# Designing a minibinder against a cupin domain-containing protein

The target is a cupin domain-containing protein from Actinomycetes.

Target sequence: MSESAPATAQQDGYRVVDTSETAGGLSTIGKDRFVPVNRVPDGRGLARLWEADGVLFGPAPDSSVESPLFPTAAGVRFWTVTVPPEAPGTPLPAEFHSTETLDVGIVLSGRIVLEMEDGTSTELSAGQAFAQQGTPHNWRNPHTEDAVIAVVMMGWDR

Starting binder sequence: MSKKYILTEEKFEEIFKLAEEYYKKNPEFYKYKLENLDKFEEYYDDLKEELDKNGEAKTSIEMLIFILFGSRGHLDQKRYDKIEKILKK

Predicted structure:
């Protein structure tokens, strides 16, 4: 029997490589960083891979520096989110939430369910993508393994 | 890292009232909270101890939402913004 990789061998962080310009104006590799996953008490994992608020191009963000969760208008956040399985035995009530953002993303591993207020839902698995256009929605993981999504949140202009 | 704010007892009481209103309107989430109270108690007790000892605590909005509203609520921008407004007073 082959030993599968442990589920907990999941990503502890992400290598992030950015690009920049030399003093002479040539394109170059900028910083090569490791961004750790930060676990919150409910077991979700968060890694902020990139952020900007009103600046299209600038220095690499420092993930150790405090910043707001949501982008400003015309700002961006690039996250991974690790969503653990729901606890057995107690159904989670649906809690619909919205942000003033366009969220585009893709499932990196596992499976996750997107629920909408009208009672419709769909399951997304690794390699499948979504565009959340600021509508109330709810994410659930009723499965037995973590789900990991990558998402870019783009703030709305008023 | 999550942005940190200074939480006073007055601000805590105001945010706590928001959570009471939430649970009043959403009794199923209150039931969930009570059935899973052990997940929240340690964090609540730690925050209250710091607040009581120092008259203030340093915390994040995400932690306040986890402690007071439950684990899934920090992604709701309206709730986040209401709490942020209180903390910035």

All structures and binding effects here are computed predictions, not measurements.

## The binder's central loop and helix 2

Q: Is L75F/D76T expected to increase the starting binder's affinity?

A: No, a decrease is expected. Binder L75 and D76 originally rest against target H97, and D76 hydrogen-bonds to the backbone of target S98. The variant cannot be placed reliably, and neither mutation can be blamed alone.

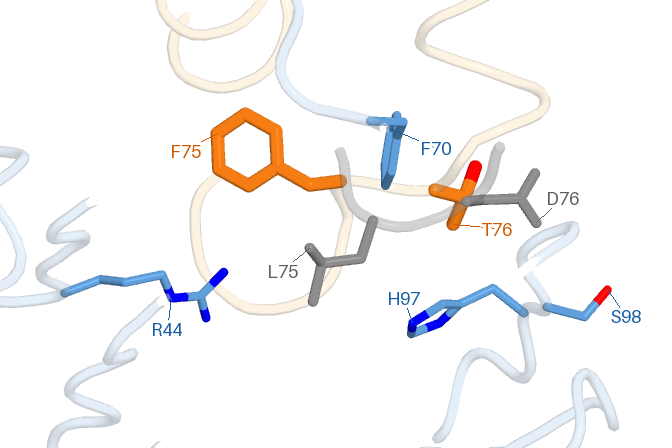
L75F/D76T near target R44, F70, H97 and S98, with old side chains gray, new ones orange and target residues blue. Each close-up shows one of several predicted models, with close polar atoms joined by dashes; only those that persist from model to model count as bonds in the text.

Q: Is Y32K/G73D predicted to make the binder bind better?

A: No, predicted binding stays about the same, so the starting design remains the current lead. Binder K32 keeps the tyrosine's contact with target L92 and hydrogen-bonds to the T90 backbone, but leaves P93. Binder D73 gains a hydrogen bond to target H97 while bringing negative charge close to target E95. Gains and costs may cancel.

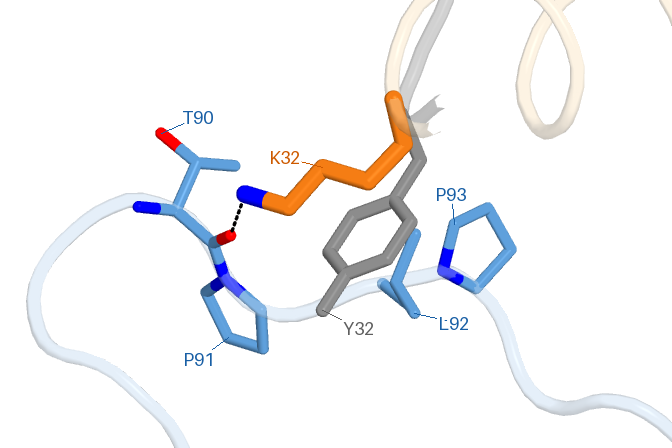
Y32K beside target T90, P91, L92 and P93.

Q: What does S2E/L75F do to predicted binding?

A: It strengthens predicted binding, and both mutations are carried forward. Where binder L75 lay against target H97, F75 reaches target L46 and V81, hydrophobic partners suited to an aromatic ring. Binder position 2 only grazes the target as either residue. F75 is thus the likelier contributor, though no variant isolates it.

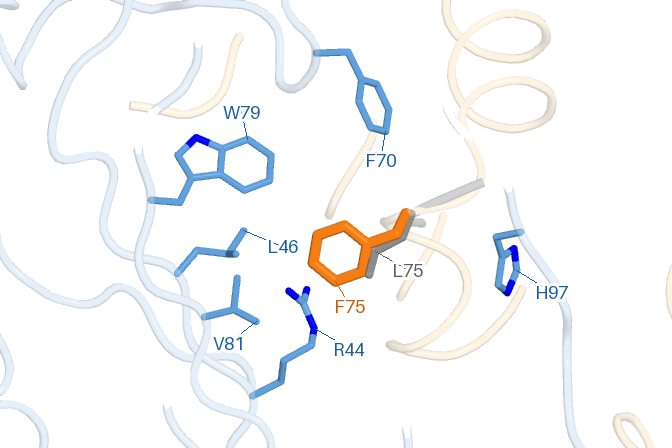
L75F among target L46, F70, W79, V81 and H97.

Q: Will F29K/D76Q let the modelled binder engage the target more strongly?

A: No, far less strongly, according to the prediction. In the current lead, binder F29 lies against target P93 and E95, and binder D76 against target H97. Losing a ring that covers proline could be costly, but the variant has no dependable pose and the two effects cannot be separated.

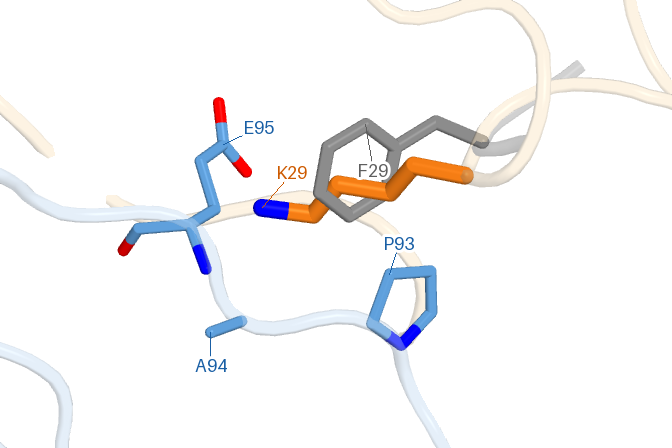
F29K overlaid on the earlier design's pose, with target P93, A94 and E95.

Q: What does D76T alone do to the computed strength of the complex?

A: It weakens the computed complex. Binder D76 touches target H97 and sits near the like charge of target E95, so a neutral residue might seem helpful. Perhaps branched threonine suits the loop's shape poorly, but the variant's placement is too uncertain to tell.

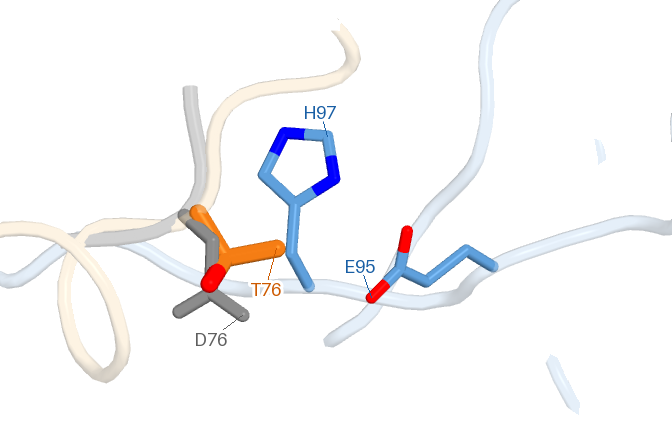
D76T near target E95 and H97.

Q: Is R72S expected to increase affinity?

A: No, little change is expected, and R72 stays. Binder R72 contacts target L92 and hydrogen-bonds to N138 and the P93 backbone, but lies near positively charged target R140. Serine instead hydrogen-bonds to target E95. That bond and relief from repulsion may offset the lost contacts.

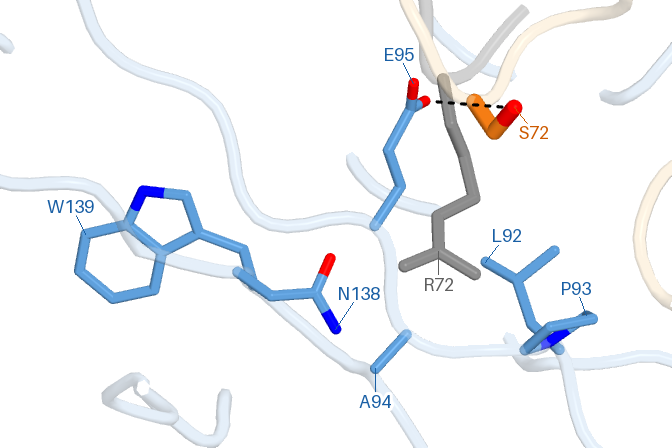
R72S with target L92, P93, E95 and N138.

## The binder's N-terminus and central loop

Q: Does K4R make the binder bind better in the model?

A: Yes, predicted binding goes up, and K4R joins the current lead. Binder R4 keeps lysine's packing and backbone hydrogen bond with target E66 and adds a salt bridge to it. Arginine's broad charged group may meet the carboxylate more easily, although the bridge does not persist in later models.

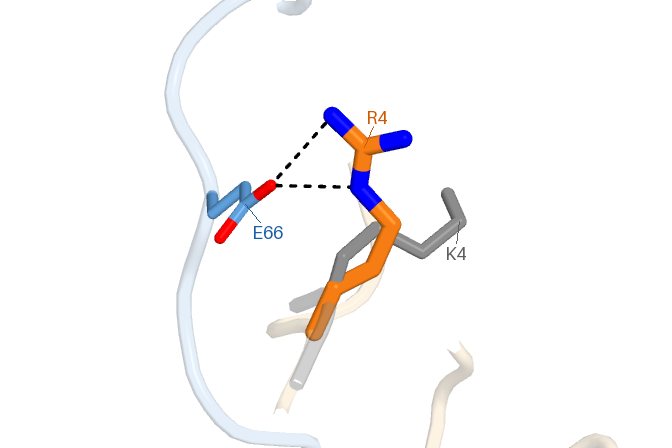
K4R beside target E66.

Q: With R4 in place, what does D76T do to predicted binding?

A: It greatly weakens predicted binding. Binder T76 touches target H97 just as aspartate does, so the local contact does not explain the drop. Elsewhere, binder F66, S71 and R72 lose contacts with target V40, R44 and P93, respectively, suggesting that position 76 helps shape the surrounding loop.

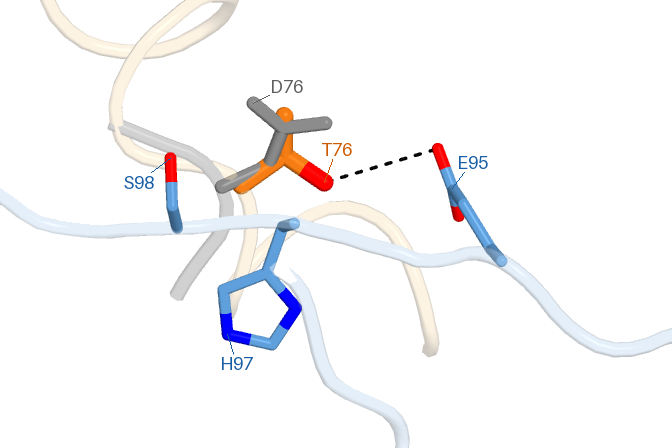
D76T with target E95, H97 and S98.

Q: Is H74F predicted to let the binder engage more strongly?

A: Yes, stronger engagement is predicted, and H74F is kept. Both side chains lie against target L46 and L69, and these leucines probably favor a nonpolar ring over polar histidine. Binder F66 also gains contact with target L46, and the backbone of binder S71 gains a hydrogen bond to target D42.

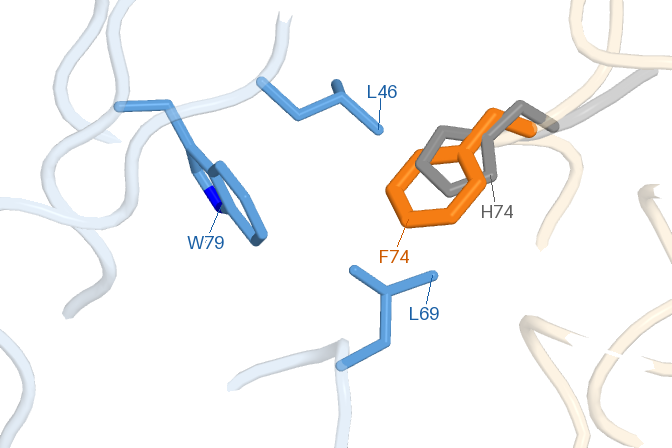
H74F near target L46, L69 and W79.

## The binder's helices and N-terminus

Q: What does E28D do to the predicted strength of the complex?

A: It weakens the predicted complex. Binder E28, in helix 2, leans on target P93, which the shorter aspartate hardly reaches. Neighbouring binder F29 also loses that proline. Since the charge is unchanged, length seems to matter.

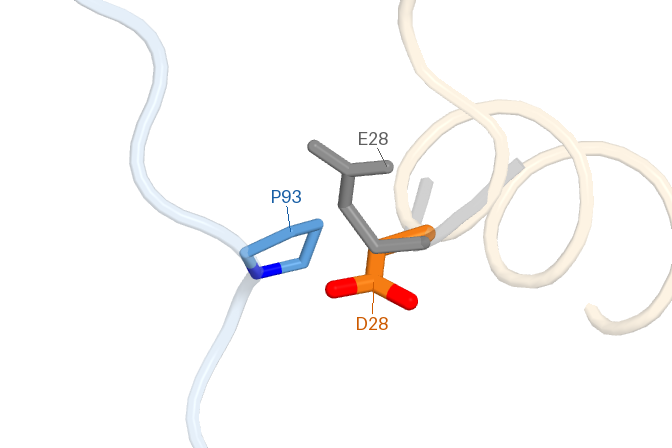
E28D beside target P93.

Q: Is E62D expected to raise affinity?

A: No, a large decrease is expected. Binder E62, in helix 3, only brushes target R48 and L69, and D62 makes no consistent contact. So small a local change does not explain the result, though binder K39 and F40 also lose contact with target P41.

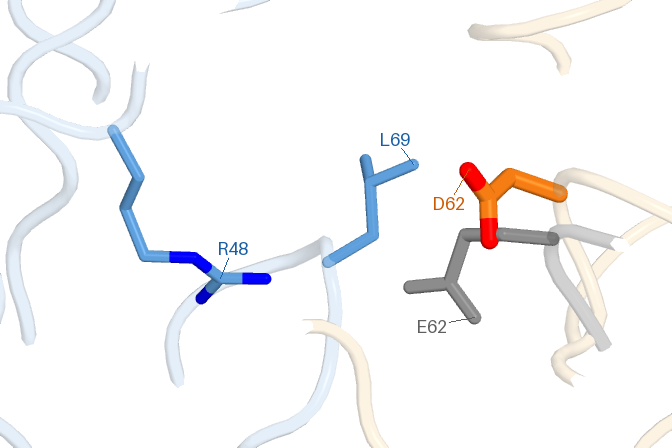
E62D near target R48 and L69.

Q: Does K3N improve predicted binding?

A: No, predicted binding is much worse. Binder K3 pairs backbone to backbone with target S67 and rests against S67 and P68. N3 has no lasting contact, the binder shifts, and its M1 loses contacts with target S64, V65 and E66. Asparagine may favor a backbone shape that peels the N-terminus away.

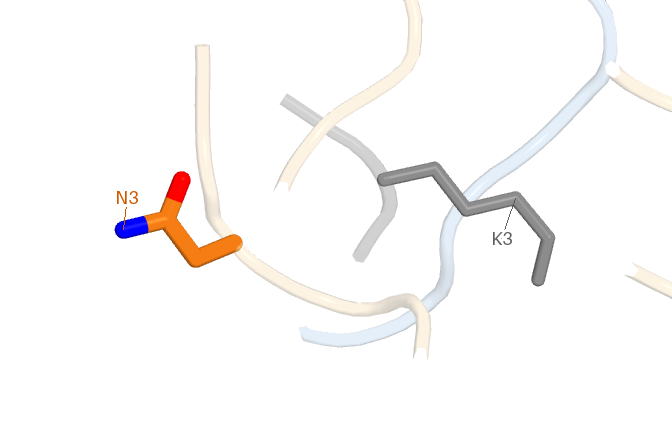
K3N with the old binder overlaid on the new pose and no target residue close enough to draw.

Q: What does Y22Q do to modelled binding?

A: It sharply weakens modelled binding. Binder Q22, in helix 1, preserves tyrosine's hydrogen bond to target E95, so that bond alone is not enough. Binder F29 loses target P93 and binder F40 loses target P41, hinting that the ring helps position helix 2.

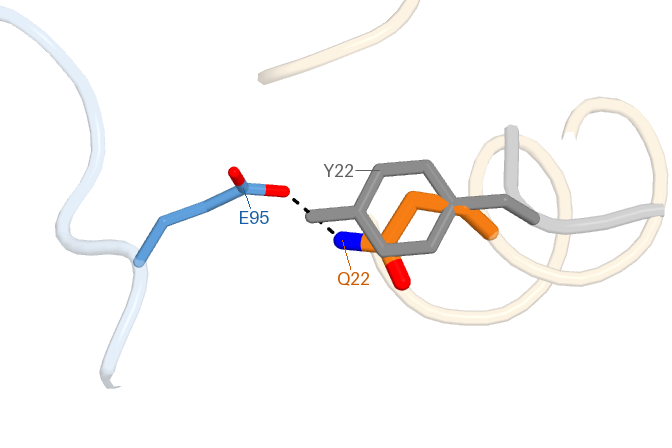
Y22Q beside target E95.

## Around target L92 and R44

Q: Will R4N/R72T let the binder engage more strongly in the model?

A: No, much weaker engagement is predicted. Binder N4 lets go of target E66, the pose moves, and binder M1 again loses contacts. Binder T72 trades arginine's salt bridge with target E95 and contacts with L92 and P93 for packing against E95 and a backbone hydrogen bond to target R44. The earlier tolerance of R72S points toward R4N, but neither mutation is tested alone.

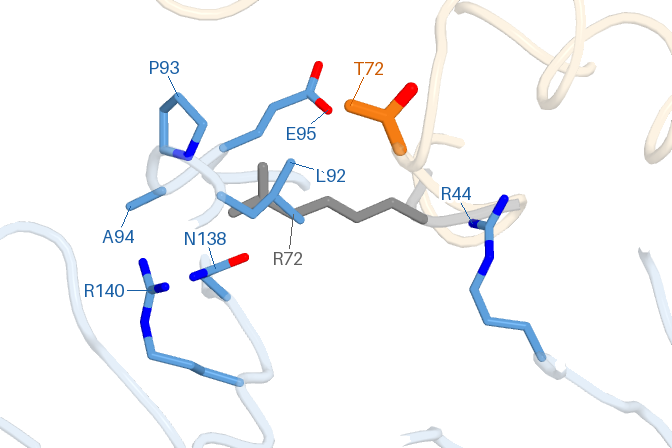
R72T among target R44, L92, P93 and E95.

Q: What does F29R do to the computed strength of the complex?

A: It greatly weakens the computed complex, leaving no trustworthy pose. Binder F29 covers target P93 and E95. Arginine could in principle pair with E95, but this result and the variant containing F29K suggest that the patch prefers a ring to a flexible positive side chain.

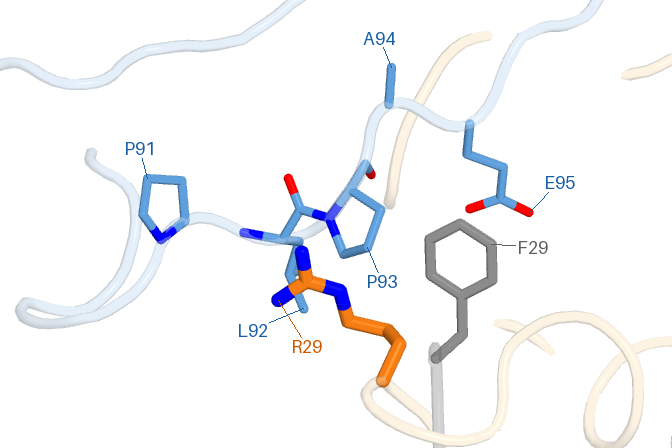
F29R overlaid on the earlier design's pose, with target P91 through E95.

Q: Is R4K/R72P expected to increase affinity?

A: No, a large decrease is expected. Binder K4 retains the contacts with target E66, though it reverses an earlier gain. Binder P72 touches target L92 and E95 but lacks arginine's salt bridge to E95 and hydrogen bond to the P93 backbone. Proline may also constrain the loop, so both mutations could contribute.

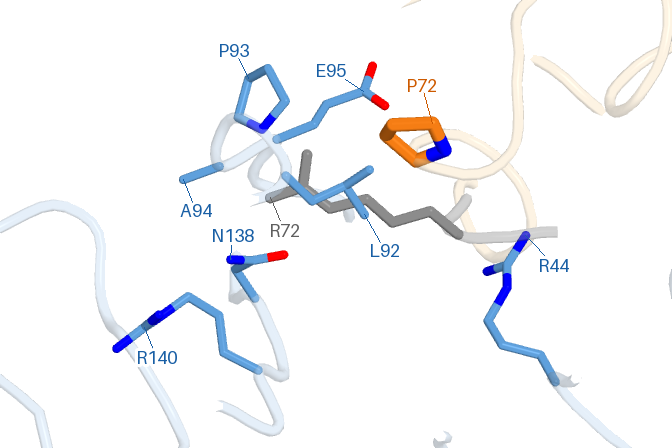
R72P among target R44, L92, P93 and E95.

Q: Is S71Y predicted to make the binder bind better?

A: No, it is predicted to bind far worse. Binder S71 hydrogen-bonds to target D42 and R44 through both backbone and side chain. Tyrosine touches those residues and target L92 but loses the bonds. This charged site appears to need a small hydroxyl-bearing residue.

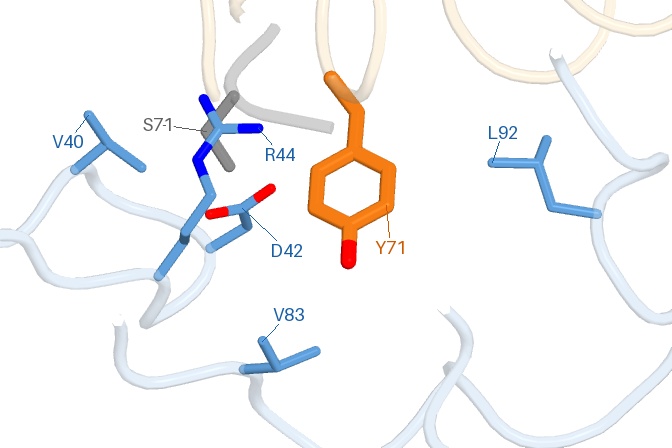
S71Y near target V40, D42, R44, V83 and L92.

## What the target wants from a binder

The best design overall carries S2E/K4R/H74F/L75F and is predicted to bind far better than the start, with a confidently modelled interface.

Final binder sequence: MEKRYILTEEKFEEIFKLAEEYYKKNPEFYKYKLENLDKFEEYYDDLKEELDKNGEAKTSIEMLIFILFGSRGFFDQKRYDKIEKILKK

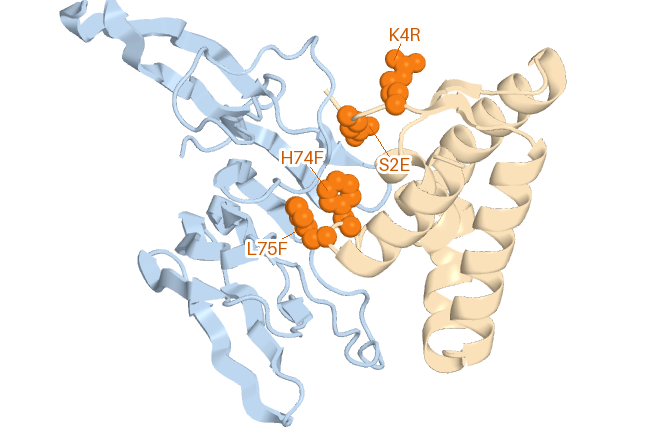
The final complex, with the target pale blue, the binder pale orange and side chains that differ from the start as orange spheres.

The predictions favor nonpolar rings at binder positions 74 and 75. Both meet target L46 and L69, and in the final model F75 also reaches target F70, W79, V81 and M153. In the same loop, they favor serine at 71 for hydrogen bonding and aspartate at 76, while 72 accepts arginine or serine.

At the binder's N-terminus, they favor backbone pairing by M1 and K3 along the target's S63–S67 loop, with arginine at 4 facing target E66. Against target P93 and E95, they favor the binder's aromatic Y22 and F29 and the reach of E28. Binder K39, F40 and Y43 around target P41, and binder Q77, R79 and Y80 in helix 4, also carry the interface, though no variant tests them.

The predictions argue against threonine at binder position 76, tyrosine at 71, positive charge at 29, asparagine at 3 and glutamine at 22. They also disfavor shortening E28 or E62 to aspartate, even though the charge is preserved.